The target is a DUF479 domain-containing protein from Chloroflexota.

Target sequence: MNWLAHLFLSDDDIEHRIGNIIADWVKGEARAQFSPGIQRGFASHRLIDLYTDAHPVVARSKARIESPFRRYAAILVDVFYDHFLAVDWEHYCKTPLREWTASVYAQLAAHGHRLPEQARAGLQRMADDDWLGSYATLDGIEATLRRMSRRLSRPNHLGEAAPQLTAHYAELRADFHDFFPELQAYARAVRTARSEFIMAVIP

Starting nanobody, numbered sequentially along the chain: QVQLAESGGGLVQPGGSLRLSCSASGGIDRFELVGWYRQAPGKQRELVASIYLGKKEPTNYADSVKGRFTISRDNVEKRVYLEMNNLKPEDTAVYYCNAQKGEDDYWGQGTQVTVSS

All structures and effects described here are computed predictions, plausible but untested by experiment.

## Mutant 1: L33I

Carrying L33I, the binder probably binds more weakly than the starting design. In CDR1, its L33 packs against target A193, whereas isoleucine meets A189 instead. Despite some new contacts elsewhere, the binder's framework loses those from L47 to target A200 and from N60 to target F197 and V201. Leucine and isoleucine are equally large, so branching closer to the backbone may be what unsettles the fit.

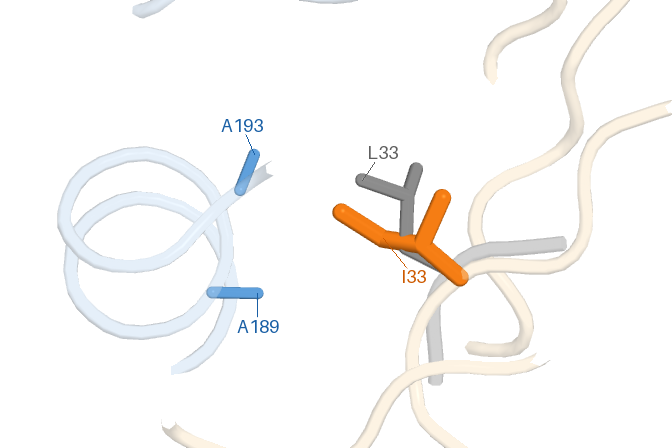
L33I near target A189 and A193, with the old side chain in gray, the new one in orange and target residues in blue. Dashes in these pictures mark polar contacts in a single prediction; only those that persist from model to model count as bonds in the text.

## Mutant 2: E32Y+S50H+Q100N

With E32Y+S50H+Q100N, the binder is expected to bind far less tightly, and the model cannot place it reliably. Originally, binder E32 rests on target A189, S50 rests on F197, and Q100 hydrogen-bonds to the backbone of T192 and R194. The larger rings may crowd the interface, and asparagine may fall short of that backbone, but these effects cannot be separated.

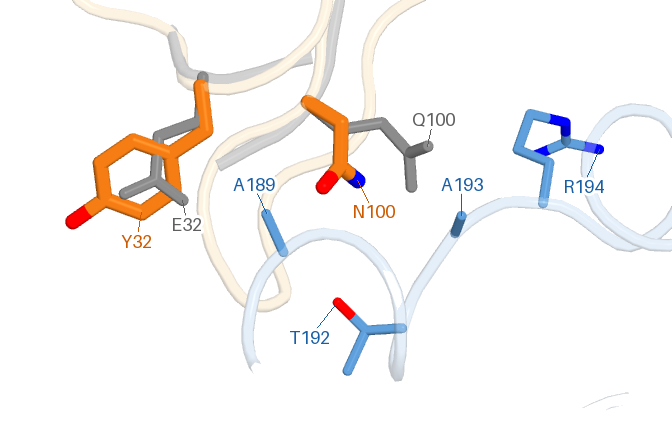
Q100N and E32Y laid onto the earlier pose, beside target A189, T192, A193 and R194.

## Mutant 3: Y52L+N98D

Y52L+N98D appears to impair binding severely, leaving no dependable model of the complex. The binder's Y52, in CDR2, lies against target Y186 and A189, while its N98, in CDR3, only grazes target R194. Leucine may be a poor substitute for the broad aromatic ring, though the new charge at position 98 could also contribute.

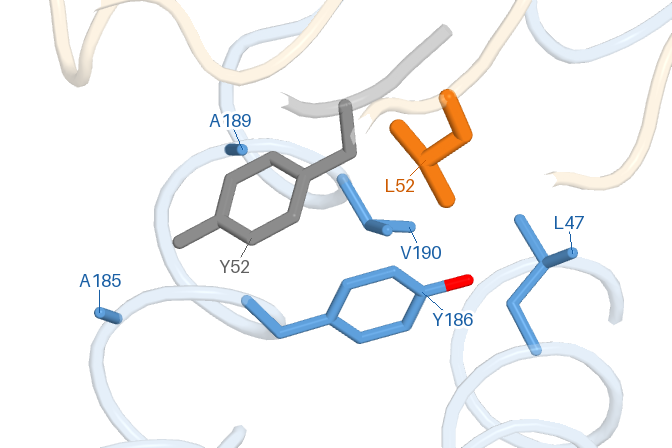
Y52L with target A185, Y186, A189 and V190.

## Mutant 4: L33M+K55R+P58L

Carrying L33M+K55R+P58L, the binder is predicted to be weaker than the best design so far. Its R55 forms a salt bridge with target E182, which lysine hardly reached, and L58 keeps proline's contacts with target Y51 and Y186. However, M33 moves from target A193 to F197, and binder L47 and N60 lose target A200 and F197, respectively. Similar framework losses accompanied L33I, which casts suspicion on position 33.

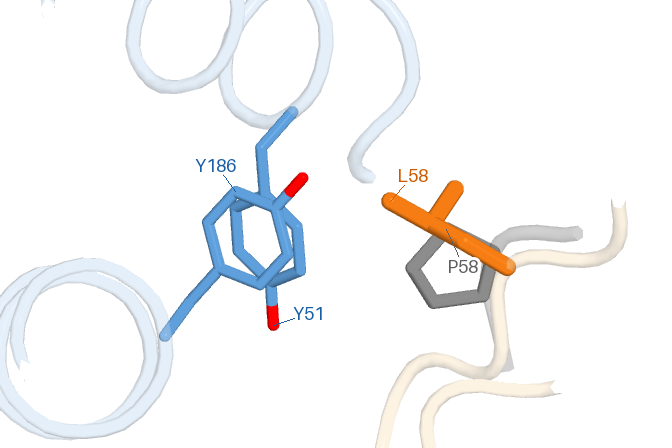
P58L against target Y51 and Y186.

## Mutant 5: E32D+P58L+Q100F

The predicted effect of E32D+P58L+Q100F is favorable for binding. Binder D32 still touches target A189, and L58 again sits against target Y51 and Y186, where a flexible, nonpolar side chain plausibly suits the rings. F100 gives up glutamine's backbone hydrogen bonds and packs on target A193, R194 and F197. No single change can be credited, and all three are carried forward as the best design so far.

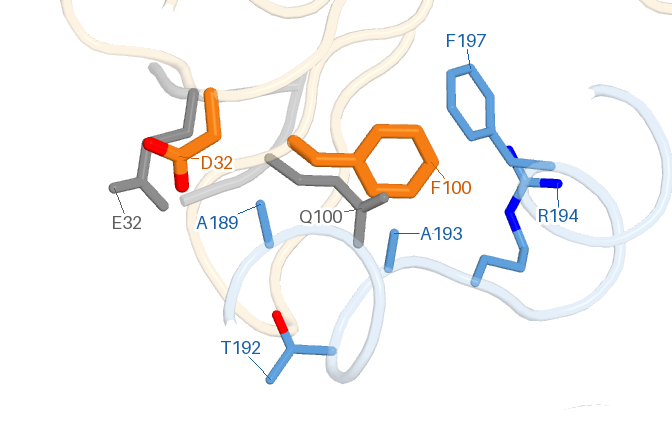
Q100F and E32D with target A189, T192, A193, R194 and F197.

## Mutant 6: K56N+N98F

Carrying K56N+N98F, the binder is probably much weaker than the best design so far, and its position on the target becomes uncertain. Binder K56 had been lying along target Y51, A54, H55 and P56, and binder N98 had come to hydrogen-bond with target R194. Asparagine lacks lysine's long hydrocarbon stem, and the phenylalanine side chain cannot make that bond. Either loss could matter.

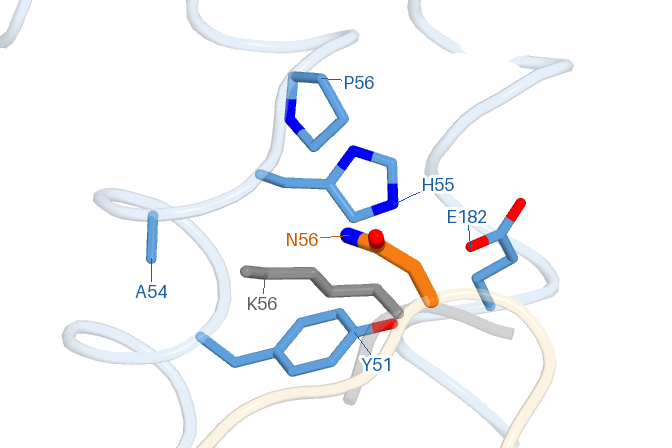
K56N beside target Y51, A54, H55, P56 and E182.

## Mutant 7: K56F+D104A

With K56F+D104A, the binder is expected to bind more tightly. Its F56 meets the same target residues as lysine did: Y51, A54, H55 and P56. A flat, uncharged side chain may fit this ring-rich patch better. Binder position 104 makes no lasting contact as aspartate or alanine, although removing its charge could help indirectly. Both changes join the best design so far.

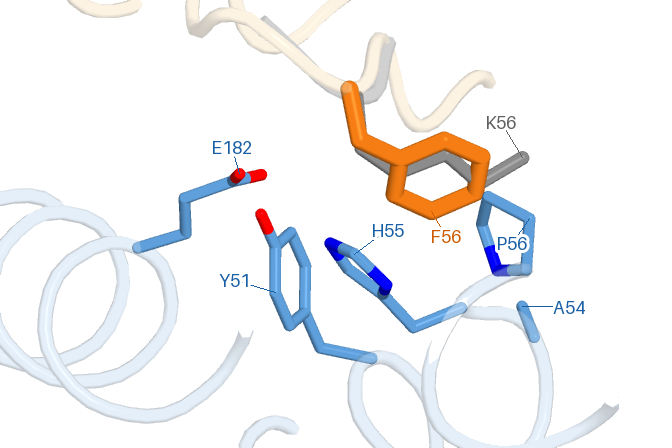
K56F with target Y51, A54, H55, P56 and E182.

## Mutant 8: F56S+F100Y+G102N

F56S+F100Y+G102N appears to impair binding. Binder S56 hydrogen-bonds to target Y51, H55 and E182, but packs only on H55. Binder Y100 forms hydrogen bonds with target T192 while losing its packing on R194 and F197, and N102 finds no regular partner. The new polar contacts seem not to repay the lost packing, perhaps because such groups already bond well with water.

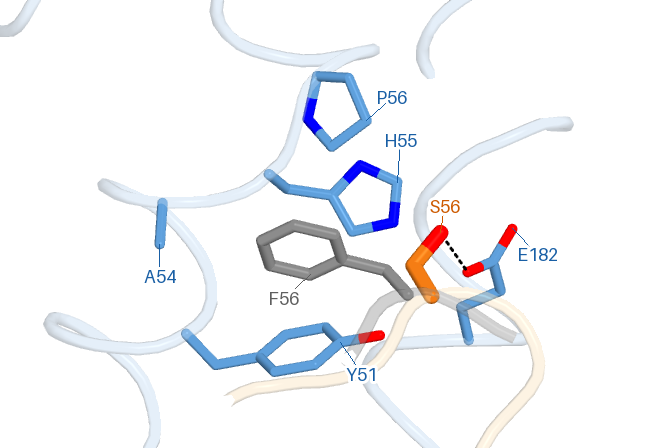
F56S near target Y51, A54, H55, P56 and E182.

## Mutant 9: V34Y+F56M+L58F

Carrying V34Y+F56M+L58F, the binder is predicted to be greatly impaired relative to the best design so far. Its M56 keeps the ring's partners, and F58 adds target L50 and A54 to Y51 and Y186. Binder Y34 loses valine's faint contact with target F197. Elsewhere, the salt bridge from binder R45 to target E196 disappears, as does the bond from binder N98 to target R194. The bulky tyrosine or the missing ring at position 56 may be responsible.

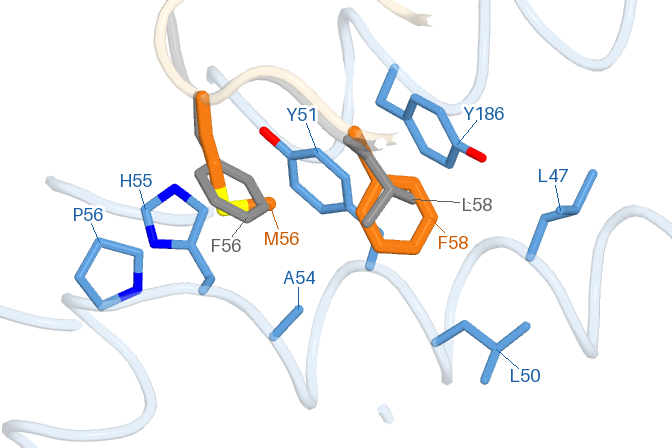
F56M and L58F with target L50, Y51, A54, H55, P56 and Y186.

## Mutant 10: F56M+G102D

For F56M+G102D, the modelled effect on binding is strongly unfavorable. Binder M56 again retains the same neighbors, and D102, like glycine, only brushes target T192. Binder Y37 and L47 both lose target F197, and binder N98 loses its bond to target R194. Methionine's presence in two much weaker mutants suggests that it cannot replace the ring, although giving up the flexible glycine may also be costly.

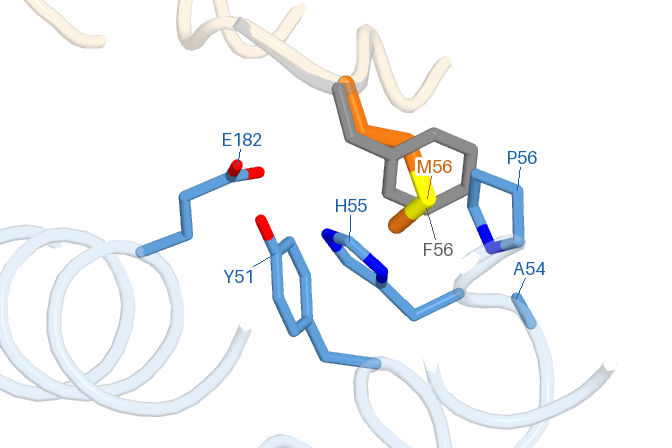
F56M beside target Y51, A54, H55, P56 and E182.

## Mutant 11: F100Q

Carrying F100Q, the binder is probably stronger than the best design so far, and takes its place. The restored glutamine gives up packing on target A193 and F197 but hydrogen-bonds to the backbone of R194. Binder W107 also regains target R194, and binder Y37 moves from target F197 to E196. An amide seems to suit the exposed backbone of this target loop better than a nonpolar ring. The gain in mutant 5 therefore probably came from E32D, P58L or both.

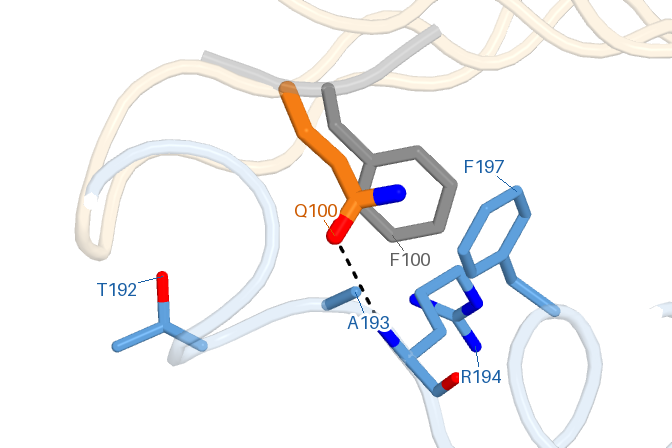
F100Q with target T192, A193, R194 and F197.

## Mutant 12: D32Y+F56Y+G102F

With D32Y+F56Y+G102F, the binder is expected to bind far less tightly. Its Y32 still touches target A189, and Y56 keeps its packing while adding a hydrogen bond to the backbone of target A54. Binder F102 preserves glycine's backbone bond with target T192 and reaches R188. These contacts do not explain the decline, and they show that a richer set of contacts need not mean a better design.

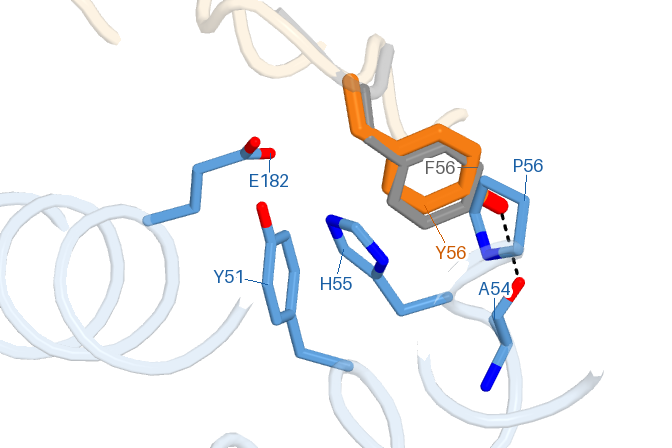
F56Y with target Y51, A54, H55, P56 and E182.

## Mutant 13: Y52F+F56Y

Y52F+F56Y appears to weaken binding. Binder F52 stays on target Y51, Y186 and A189 and adds A185, but has no hydroxyl to bond with the backbone of Y186. Binder Y56 shifts away from target Y51 and A54 toward V57 and E182. Binder Q100 also loses target R194, and binder D32 loses target A189. Moving a hydroxyl between these CDR2 rings may thus disturb the wider interface.

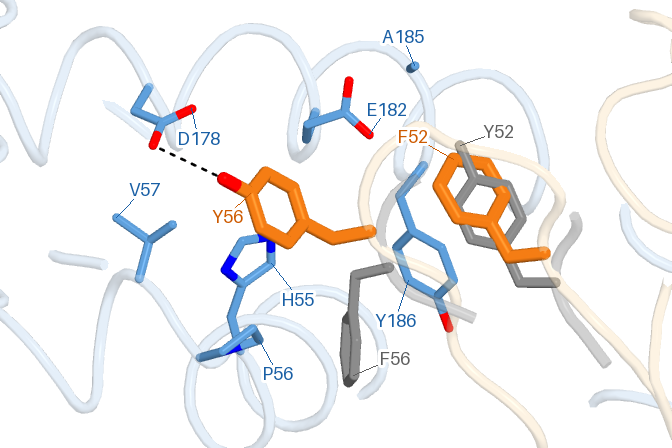
F56Y and Y52F with target H55, P56, V57, E182, A185 and Y186.

## Mutant 14: E57A+L58F

Carrying E57A+L58F, the binder is predicted to be essentially unchanged in binding, so the best design so far stands. Its position 57 has no persistent contact before or after. Binder F58 extends onto target L50 and A54, while binder D32, L33 and N60 lose contacts. A ring seems tolerated at position 58, which makes L58F an unlikely cause of the decline in mutant 9.

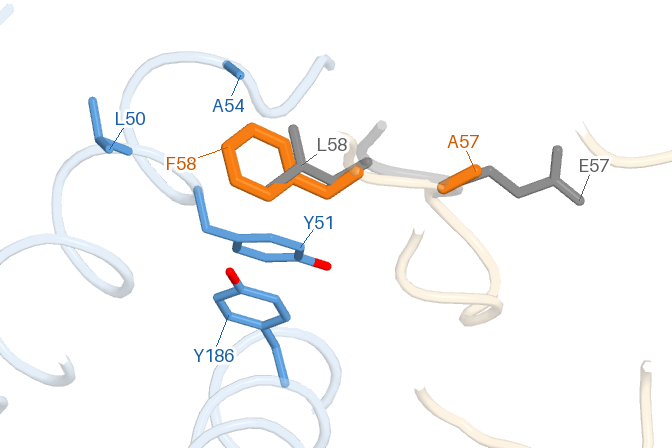
L58F and E57A with target L50, Y51, A54 and Y186.

## Mutant 15: L33Q+Q100K+G102F

The computed effect of L33Q+Q100K+G102F is highly unfavorable for binding, and no reliable pose emerges. Binder L33, which now rests on target F197, becomes polar. Lysine replaces the glutamine bonded to target R194, potentially bringing like charges together. Phenylalanine adds bulk where binder G102 bonds to target T192 through its backbone. Any of these could contribute.

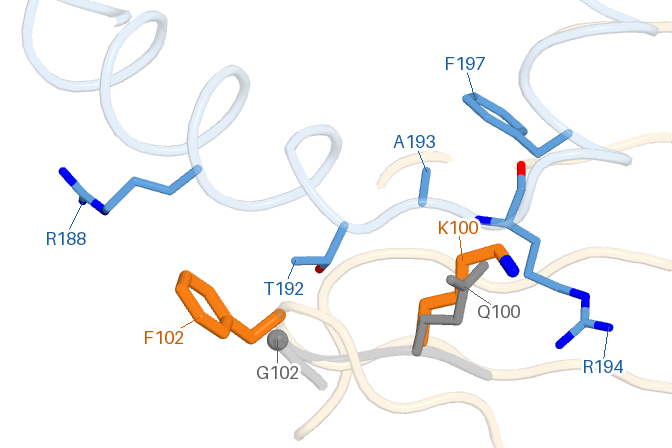
G102F and Q100K laid onto the earlier pose, beside target R188, T192, A193, R194 and F197.

## Mutant 16: Y52F+L58Y

Carrying Y52F+L58Y, the binder is probably no different in strength from the best design so far, which is retained. Its F52 again loses the bond to target Y186 but keeps its packing, and Y58 adds target A54. Binder F56 gains a backbone bond with target E182, while binder Q100 loses target R194. The hydroxyl at position 52 seems dispensable here, pointing to F56Y as the likelier liability in mutant 13.

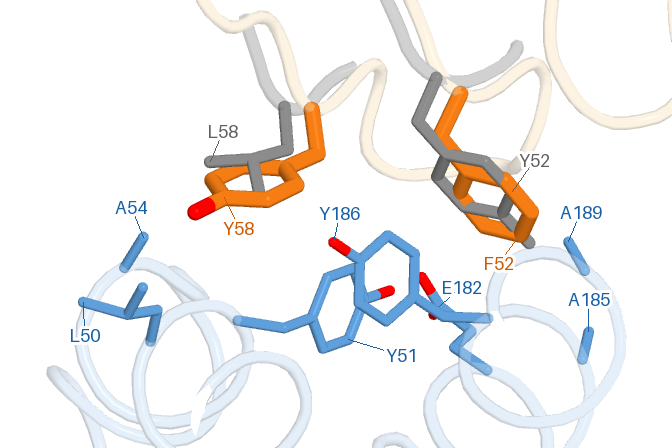
Y52F and L58Y with target Y51, A54, E182, A185, Y186 and A189.

## Mutant 17: L33F+F56Y

With L33F+F56Y, the binder is expected to bind less tightly. Its F33 spreads beyond target F197 to Y186, A189, V190 and A193, and Y56 again bonds to the backbone of target A54. Meanwhile, binder Y37 and R45 both lose target E196. The larger residue at position 33 may displace the framework, but F56Y also recurs in weaker mutants, so the cause remains open.

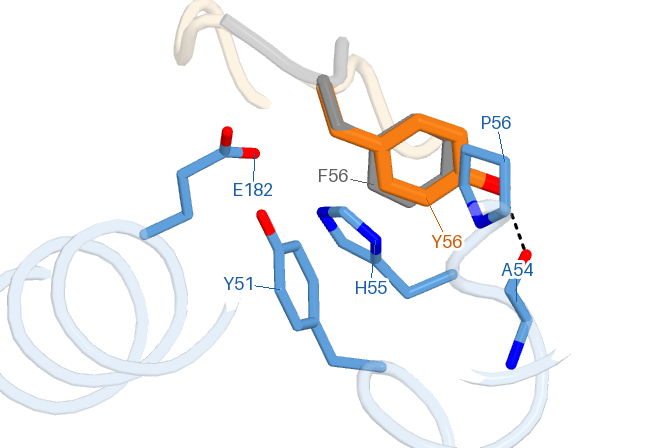
F56Y against target Y51, A54, H55, P56 and E182.

## Mutant 18: Y52K

Y52K appears to impair binding drastically, and the model no longer settles on a credible complex. Binder Y52 had packed among target Y51, Y186 and A189 and bonded to the backbone of Y186. Lysine removes the ring and brings a charge to this largely nonpolar surface. Since phenylalanine can be tolerated and the leucine mutant fares badly, the aromatic ring is probably what matters.

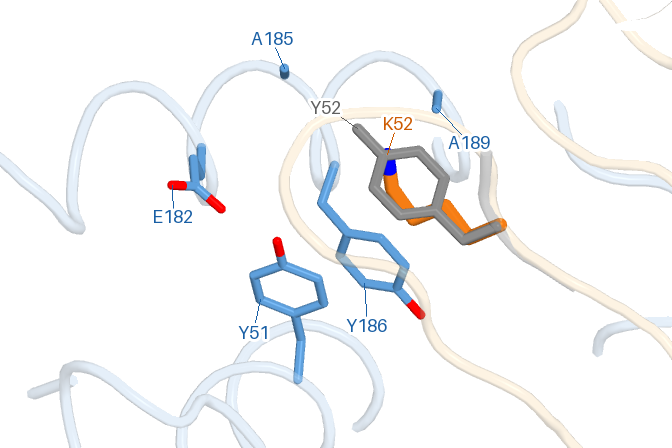
Y52K laid onto the earlier pose, beside target Y51, E182, A185, Y186 and A189.

## What the target asks of a binder

The best design overall is mutant 11, which differs from the start by E32D+K56F+P58L+D104A. It is predicted to bind far better than the starting design, with a confidently modelled interface.

Final sequence: QVQLAESGGGLVQPGGSLRLSCSASGGIDRFDLVGWYRQAPGKQRELVASIYLGKFELTNYADSVKGRFTISRDNVEKRVYLEMNNLKPEDTAVYYCNAQKGEADYWGQGTQVTVSS

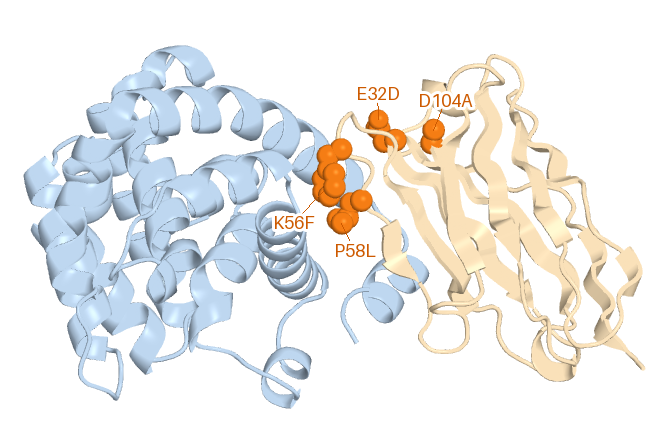
The final complex, with the target in pale blue, the binder in pale orange and side chains that differ from the start as orange spheres.

The predictions favor a CDR2 that covers the target's nonpolar patch around Y51, P56, Y186 and A189. This calls for an aromatic ring at binder position 52, phenylalanine at 56 and leucine at 58, where aromatic residues seem acceptable but bring no gain.

At the target's T192–R194 loop, they favor a polar CDR3: Q100 and G102 make backbone hydrogen bonds, and D105 forms a salt bridge with target R194, against which binder W107 packs. Along the following target helix, binder L33, L47 and S50 cover F197, binder Y37 and R45 engage E196, and binder N60 meets V201. The binder's D32 and A104 are also retained, though neither is tested alone.

The clearest changes to avoid are lysine at binder position 52, isoleucine at 33 and phenylalanine at 100. On evidence from combined changes only, the predictions also disfavor other replacements for binder L33, F56 or G102, tyrosine at 32, and changes to N98. Extra contacts alone are a poor guide, as several mutants that add them are predicted to bind less well.